# Fitting a minibinder to an iron-sulfur cluster repair protein

The starting design is an 89-residue minibinder that lays two helices against the iron-sulfur cluster repair di-iron protein from Planctomycetia.

Starting design: SEEERQELIAELREFIKEHKEALPEMKDQEERMKARIAELEAQAGPGDKALIELIEAVKDVLENHIGNIEKVKLMIVRGEALLEAALNS

Target, possibly one domain of the protein: MTSCDLDTSVPDWVIEHPETLAVFRALGIDYCCGGKSLAYACQERGLDERMVLNRLYRLLTIERKL

Predicted starting complex, target first:
């Protein structure tokens, strides 16, 4: 399973799971600021952290089955 | 005031420290992005359009990340100049 979570930076999410890039682009999440977490990126943009995280986990679960 | 000056100095010191601490991590991320791109390129056959498009997208992320490293370096240079000015005021 993935060790990435809300405390994982967006660049690290993309490094570990390049397929998540499509989700970040769809949500308008910026790849900058390498030390800032997914949680921070969500808060900055007014996005629901748990909804975003669950969307990423769903994508990775689907990819695992294929 | 001297209180305001000391507050500014403390803020600038923290700002500089935070940016200097971010650089090694950002440089490590740059190298890991390059390595991940190379891995994906090794997997891509000539007809794997989806993977080729993903590789190009990750390359765009890498270029943006490199630009952000340069911005952090400039923020450190500017922060140090402002700190020097505050110390000498």

Binder helix 1 covers target P11, I15 and P18 and makes polar contacts with S9 and D12. Helix 2 rests on target P18, L21 and Y31. All structures and binding effects here are computed and would need confirming by experiment. Each design is made from the best one so far, called the parent.

## Helix 2 near target L21

Binder V61 rests on target L21 and Y31. Is predicted binding better after V61F, or not?

Better, yes, and by far. F61 reaches target V10, P11, V14 and L21, so the ring probably fills a hydrophobic hollow that valine cannot span. This design becomes the parent.

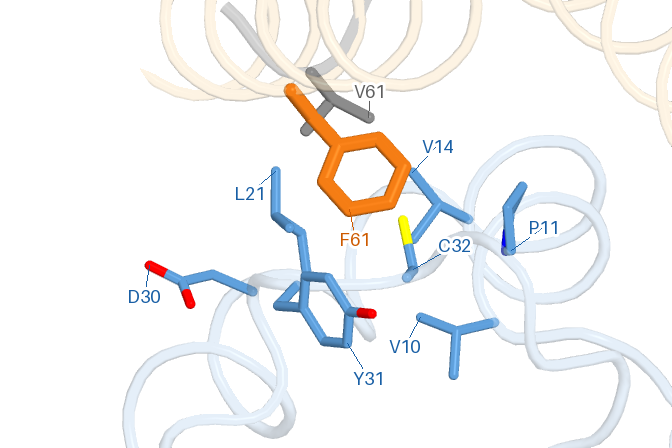
V61F near target V10, P11, V14 and L21, with the old side chain gray, the new one orange and target residues blue. In every panel, a dashed line is a polar contact in that particular model; the description keeps to bonds found in a majority of the models.

Binder A57 grazes target L21 and R25, and binder D60 grazes that same arginine. True or false: the design with A57W and D60E is predicted to bind about as well as the parent?

True, and the parent stays. W57 lies on target L21, A22 and R25, while E60 forms a salt bridge with target R25 and a hydrogen bond with Y31. The added contacts bring no evident benefit.

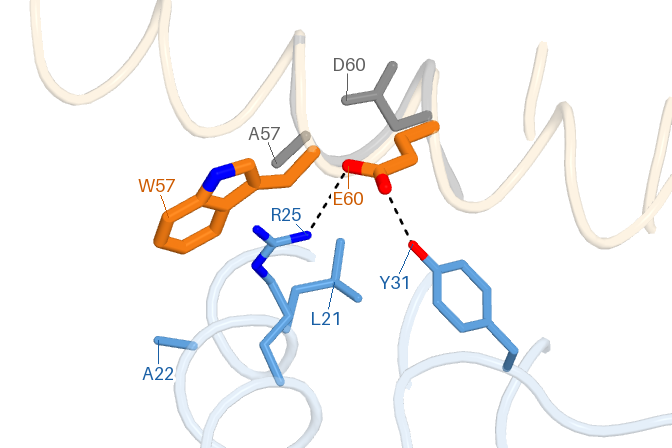
A57W and D60E beside target L21, A22, R25 and Y31.

## The polar rim

Binder Q29 hydrogen-bonds to target S9 and D12, binder R32 pairs with D12, and both touch target I15. How do Q29N and R32M, with A57E at the lightly touching position 57, alter the interaction?

They leave its predicted strength about the same, and the parent stays. The binder sits differently, with N29 hydrogen-bonding to target Y31 and neither M32 nor E57 finding a lasting partner. The new pose may offset the lost contacts.

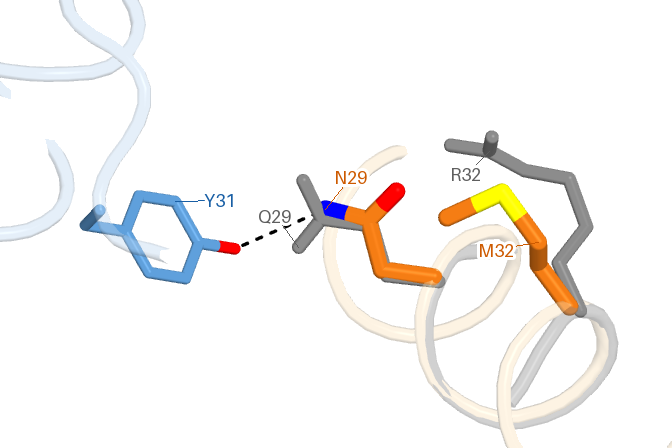
Q29N and R32M with target Y31, the old binder overlaid on the new pose.

Binder E25 has no regular partner, and D60 only brushes target R25. Is binding expected to improve after E25Y and D60E?

No, it is essentially unchanged, so neither is kept. Y25 hydrogen-bonds to target S9 and D12 and touches G35, while E60 pairs with target R25. Such polar bonds may only repay the cost of displacing water.

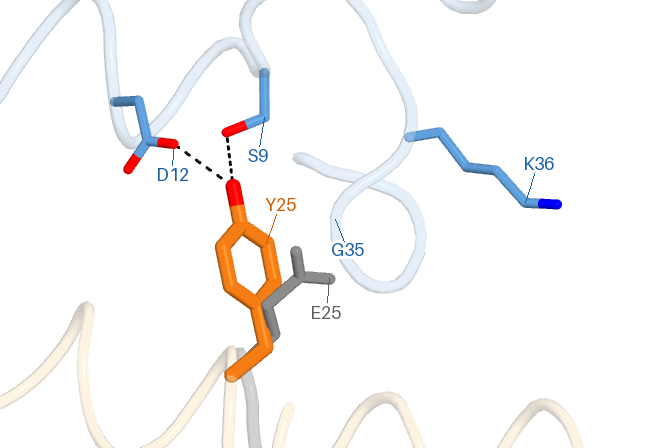
E25Y near target S9, D12, G35 and K36.

On helix 2, N64 skims target D30, and N68 skims target C32 and C33. Is it true that N64E with N68E leaves predicted binding about equal to the parent's?

No, this design is predicted to bind better and becomes the parent. E64 forms a salt bridge with target R25 and leans on Y31, while E68 hardly meets the target. The new charge pair is a plausible cause, though neither replacement is tested alone.

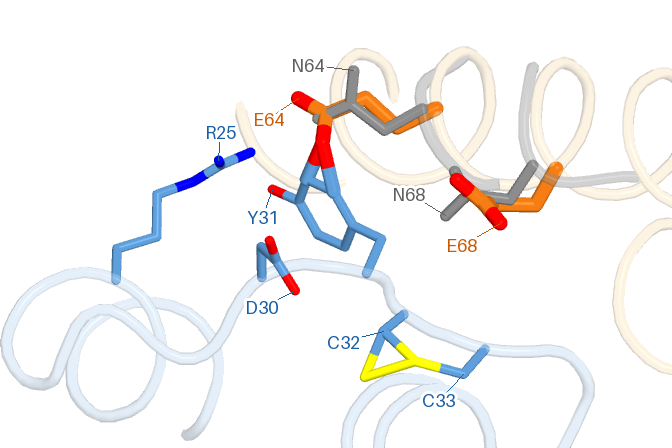
N64E and N68E with target R25, D30, Y31, C32 and C33.

## The middle of the interface

Binder Q29 bonds to target S9 and D12, while F61 nestles among target V10, P11, V14, L21 and Y31. What do Q29E and F61I do to the interaction?

They greatly diminish it in the prediction, leaving no reliable bound arrangement. Isoleucine may underfill the hollow, and glutamate may repel target D12, but the two effects cannot be separated.

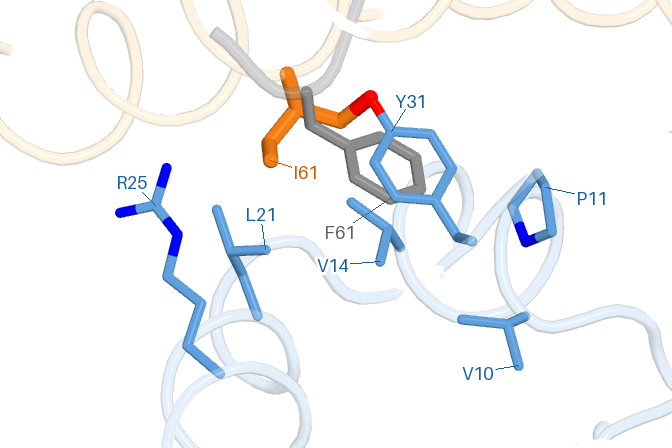
F61I with target V10, P11, V14, L21 and Y31.

Binder L54 touches target P18, and E64 engages target R25 and Y31. Is modelled binding better after L54E and E64N, or not?

Not better, and in fact far worse. E54 still touches target P18 but brings its negative charge near E19. N64 bonds to the backbone of target D30, leaving target R25 to binder D60. Repulsion and the loss of E64's contacts may both contribute.

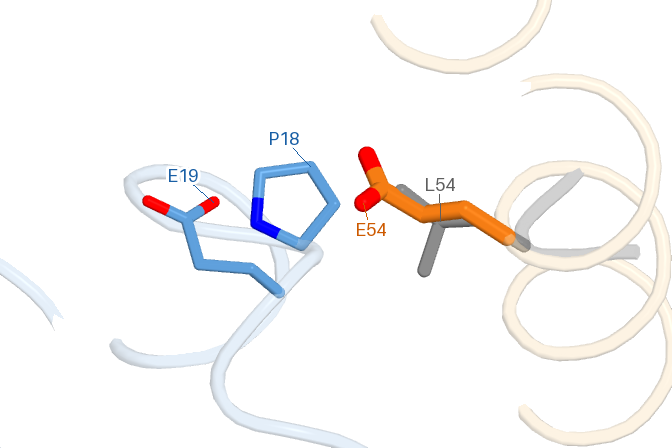
L54E beside target P18 and E19.

Binder L40 and L54 both touch target P18, and F61 occupies the hollow by target V14. True or false: with L40F, L54N and F61V, expected binding roughly matches the parent's?

False. It is predicted to be far weaker, and the binder cannot be placed with confidence. Undoing the earlier gain at position 61 is a likely cause, though the other replacements may add to it.

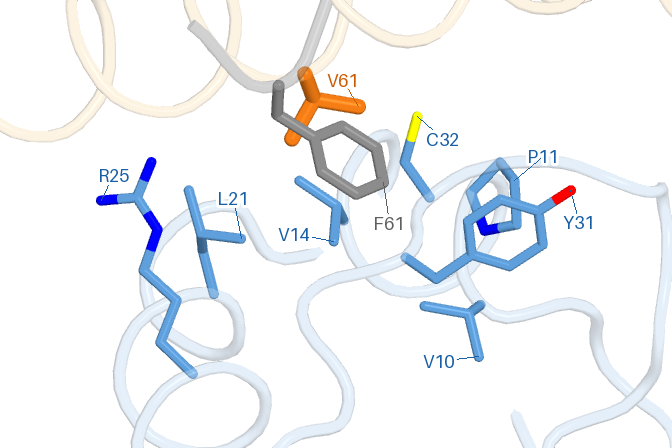
F61V with target V10, P11, V14, L21 and Y31.

On helix 1, R36 hydrogen-bonds to the backbone of target I15 and lies against P18. How does R36V alter the interaction?

The modelled interaction is diminished. V36 touches target I15 and P18, but its side chain cannot donate a hydrogen bond, which probably explains the loss. Binder E64 also ends up near the like-charged target D30.

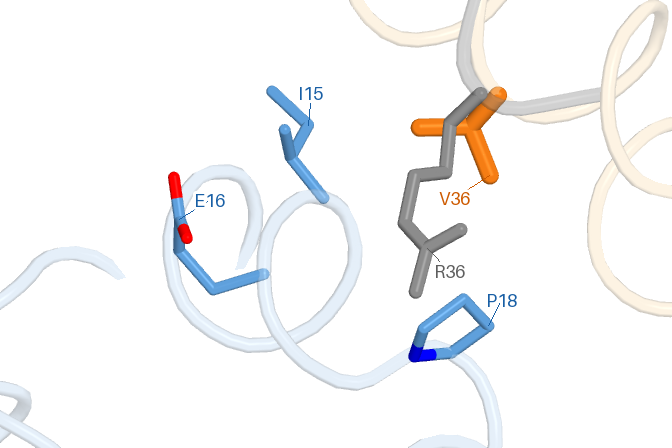
R36V beside target I15, E16 and P18.

Binder F61 sits in the hollow, E64 pairs with target R25, and E68 brushes target Y31 and C33. Is predicted binding better after F61L, E64W and E68W?

No, it is much worse, and no dependable complex emerges. Losing both the ring at 61 and the acid at 64 could explain this, as could crowding by two tryptophans.

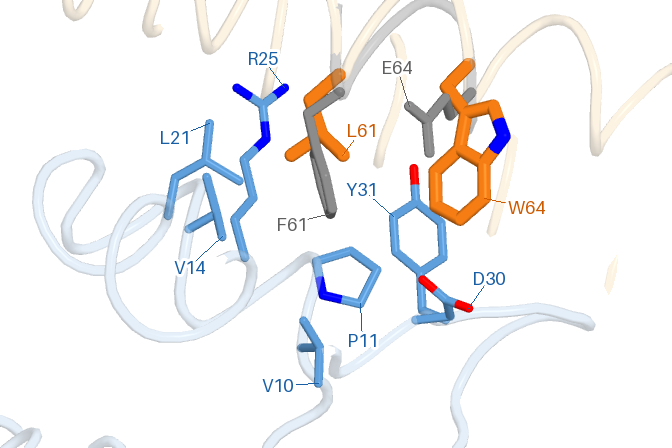
F61L and E64W with target P11, V14, L21, R25 and Y31.

## Around the target's cysteine loop

On helix 1, M26 touches target G34, K27 has no lasting contact, and M33 covers target P11 and I15. Would a design with M26Y, K27L and M33G bind about as well as the parent?

No, it is predicted to bind better, and all three carry forward. Y26 lies on target C33 and G34, L27 stays unengaged, and binder G33 scarcely reaches target I15. Binder Q29 trades its bonds to target S9 and D12 for contact with G34, while A57 and V58 settle on target P18. The ring and the room left by glycine may let the helices reseat, but no single replacement can be credited.

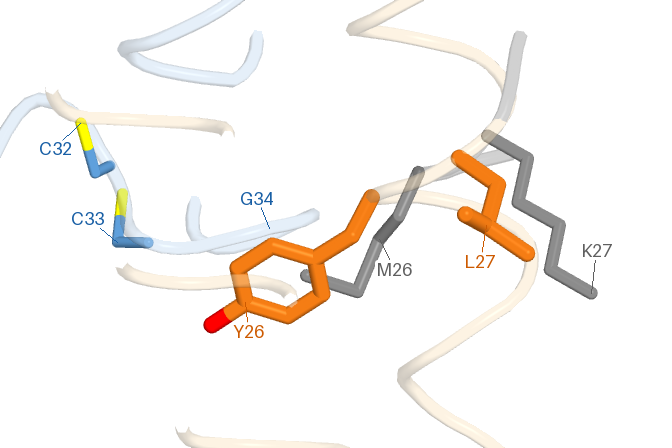
M26Y and K27L with target C32, C33 and G34.

Binder E25 lies by target D12 and G34, E64 holds target R25 and Y31, and E68 touches target C32. How do E25R, E64D and E68N affect the interaction?

It is sharply diminished in the model. The binder's new arginine only skims target G35, and D64 loses the salt bridge and hydrogen bond. N68 still touches target C32, but F61 no longer does. The lost contacts may matter, though which replacement causes the loss is unclear.

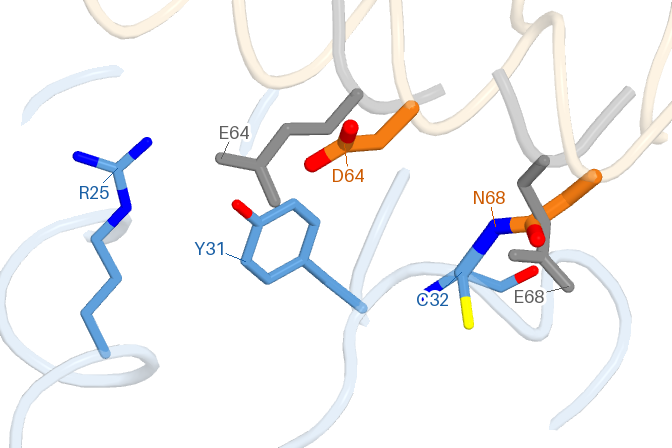
E64D and E68N near target R25, Y31 and C32.

Binder Y26 covers target C33 and G34, and E64 bonds to target R25 and Y31. True or false: Y26M with E64D gives about the same predicted binding as the parent?

True, so the parent stays. M26 only grazes the loop, but D64 keeps both bonds. Aspartate apparently can serve here, which suggests it does not explain the previous drop by itself, and the tyrosine seems dispensable.

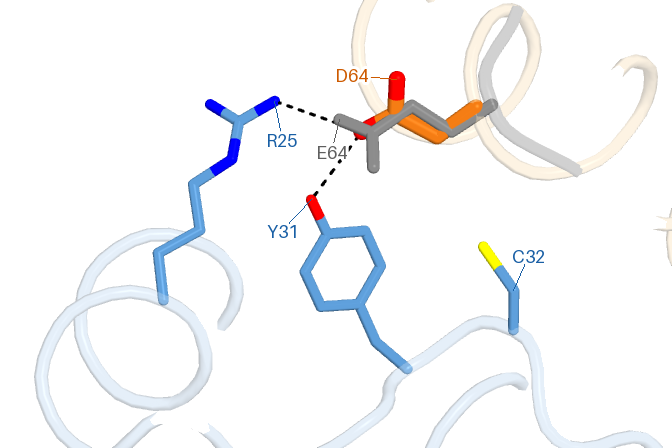
E64D beside target R25, Y31 and C32.

## Helix 1 along target I15

Binder Q29 contacts target P11, I15 and G34, while on helix 2, A57 touches target P18 and D60 pairs with target R25. Is computed binding better after Q29M, A57E and D60N, or not?

It is far worse, with no trustworthy placement of the binder. Possible causes are the loss of Q29's hydrogen bond to target G34, the loss of the salt bridge, and a charge pressed against target P18.

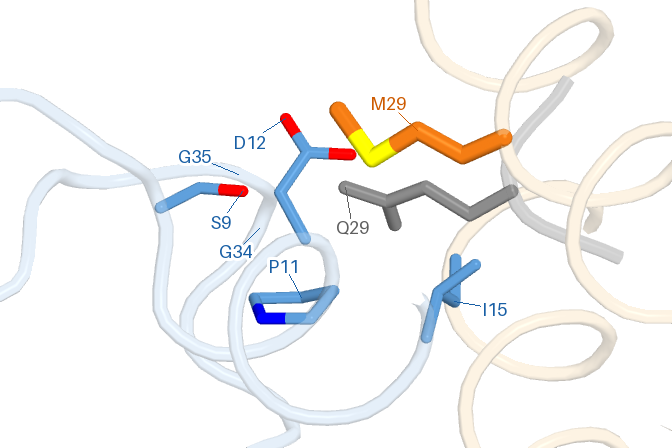
Q29M with target P11, D12, I15 and G34.

Binder R36 bonds to the backbone of target I15 and E16, and E68 rests on target C32. How do R36I and E68I change the interaction?

It is predicted to weaken greatly, and the bound position becomes uncertain. Like valine, isoleucine cannot supply arginine's hydrogen bonds, although E68I may share the blame.

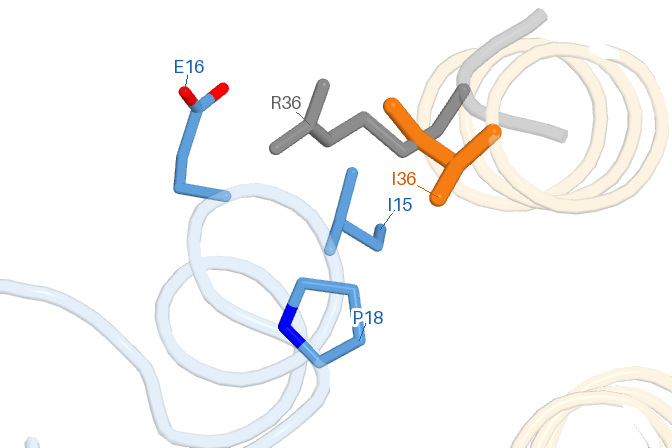
R36I with target I15, E16 and P18.

Binder R32 forms a salt bridge with target D12. Is binding expected to be better after R32P?

No, far worse, and the model finds no convincing fit. Proline removes the charge and probably disrupts helix 1. That disruption may matter more, since an earlier design tolerates methionine here, albeit in another pose.

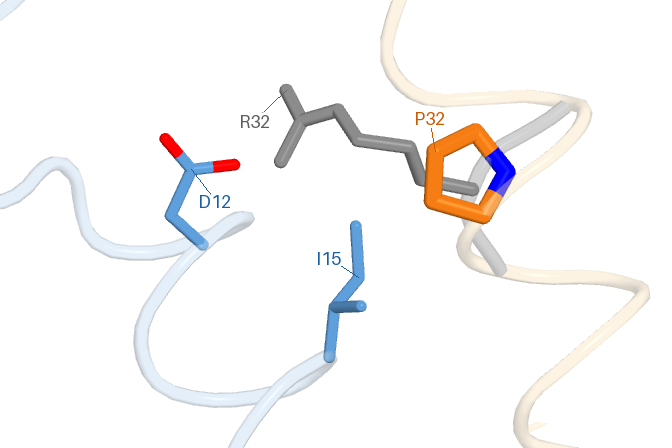
R32P with target D12 and I15.

## The whole interface

The best design carries M26Y, K27L, M33G, V61F, N64E and N68E. It is predicted to bind far better than the start, with a confidently modelled interface.

Its sequence: SEEERQELIAELREFIKEHKEALPEYLDQEERGKARIAELEAQAGPGDKALIELIEAVKDFLEEHIGEIEKVKLMIVRGEALLEAALNS

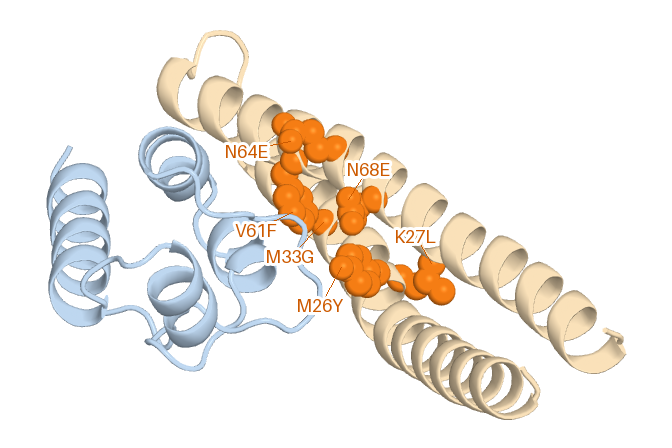
The final complex, with the target pale blue, the binder pale orange and side chains that differ from the start as orange spheres.

The predictions most clearly favor phenylalanine at binder position 61, against target P11, V14, I15, Y31 and C32. Nearby, they favor nonpolar side chains at 54, 57 and 58 over target P18.

Around this core, they favor binder R36 bonding to the target backbone and an acid at 64 that reaches target R25 and Y31. Binder Y26, Q29 and E68 line the cysteine loop, and binder R32 and D60 pair with target D12 and R25, though their individual contributions are less certain.

The predictions argue against aliphatic residues at 61, short hydrophobic ones at 36, proline at 32 and, more tentatively, an acid at 54 beside target E19. Extra contacts at the rim do not reliably improve predicted binding.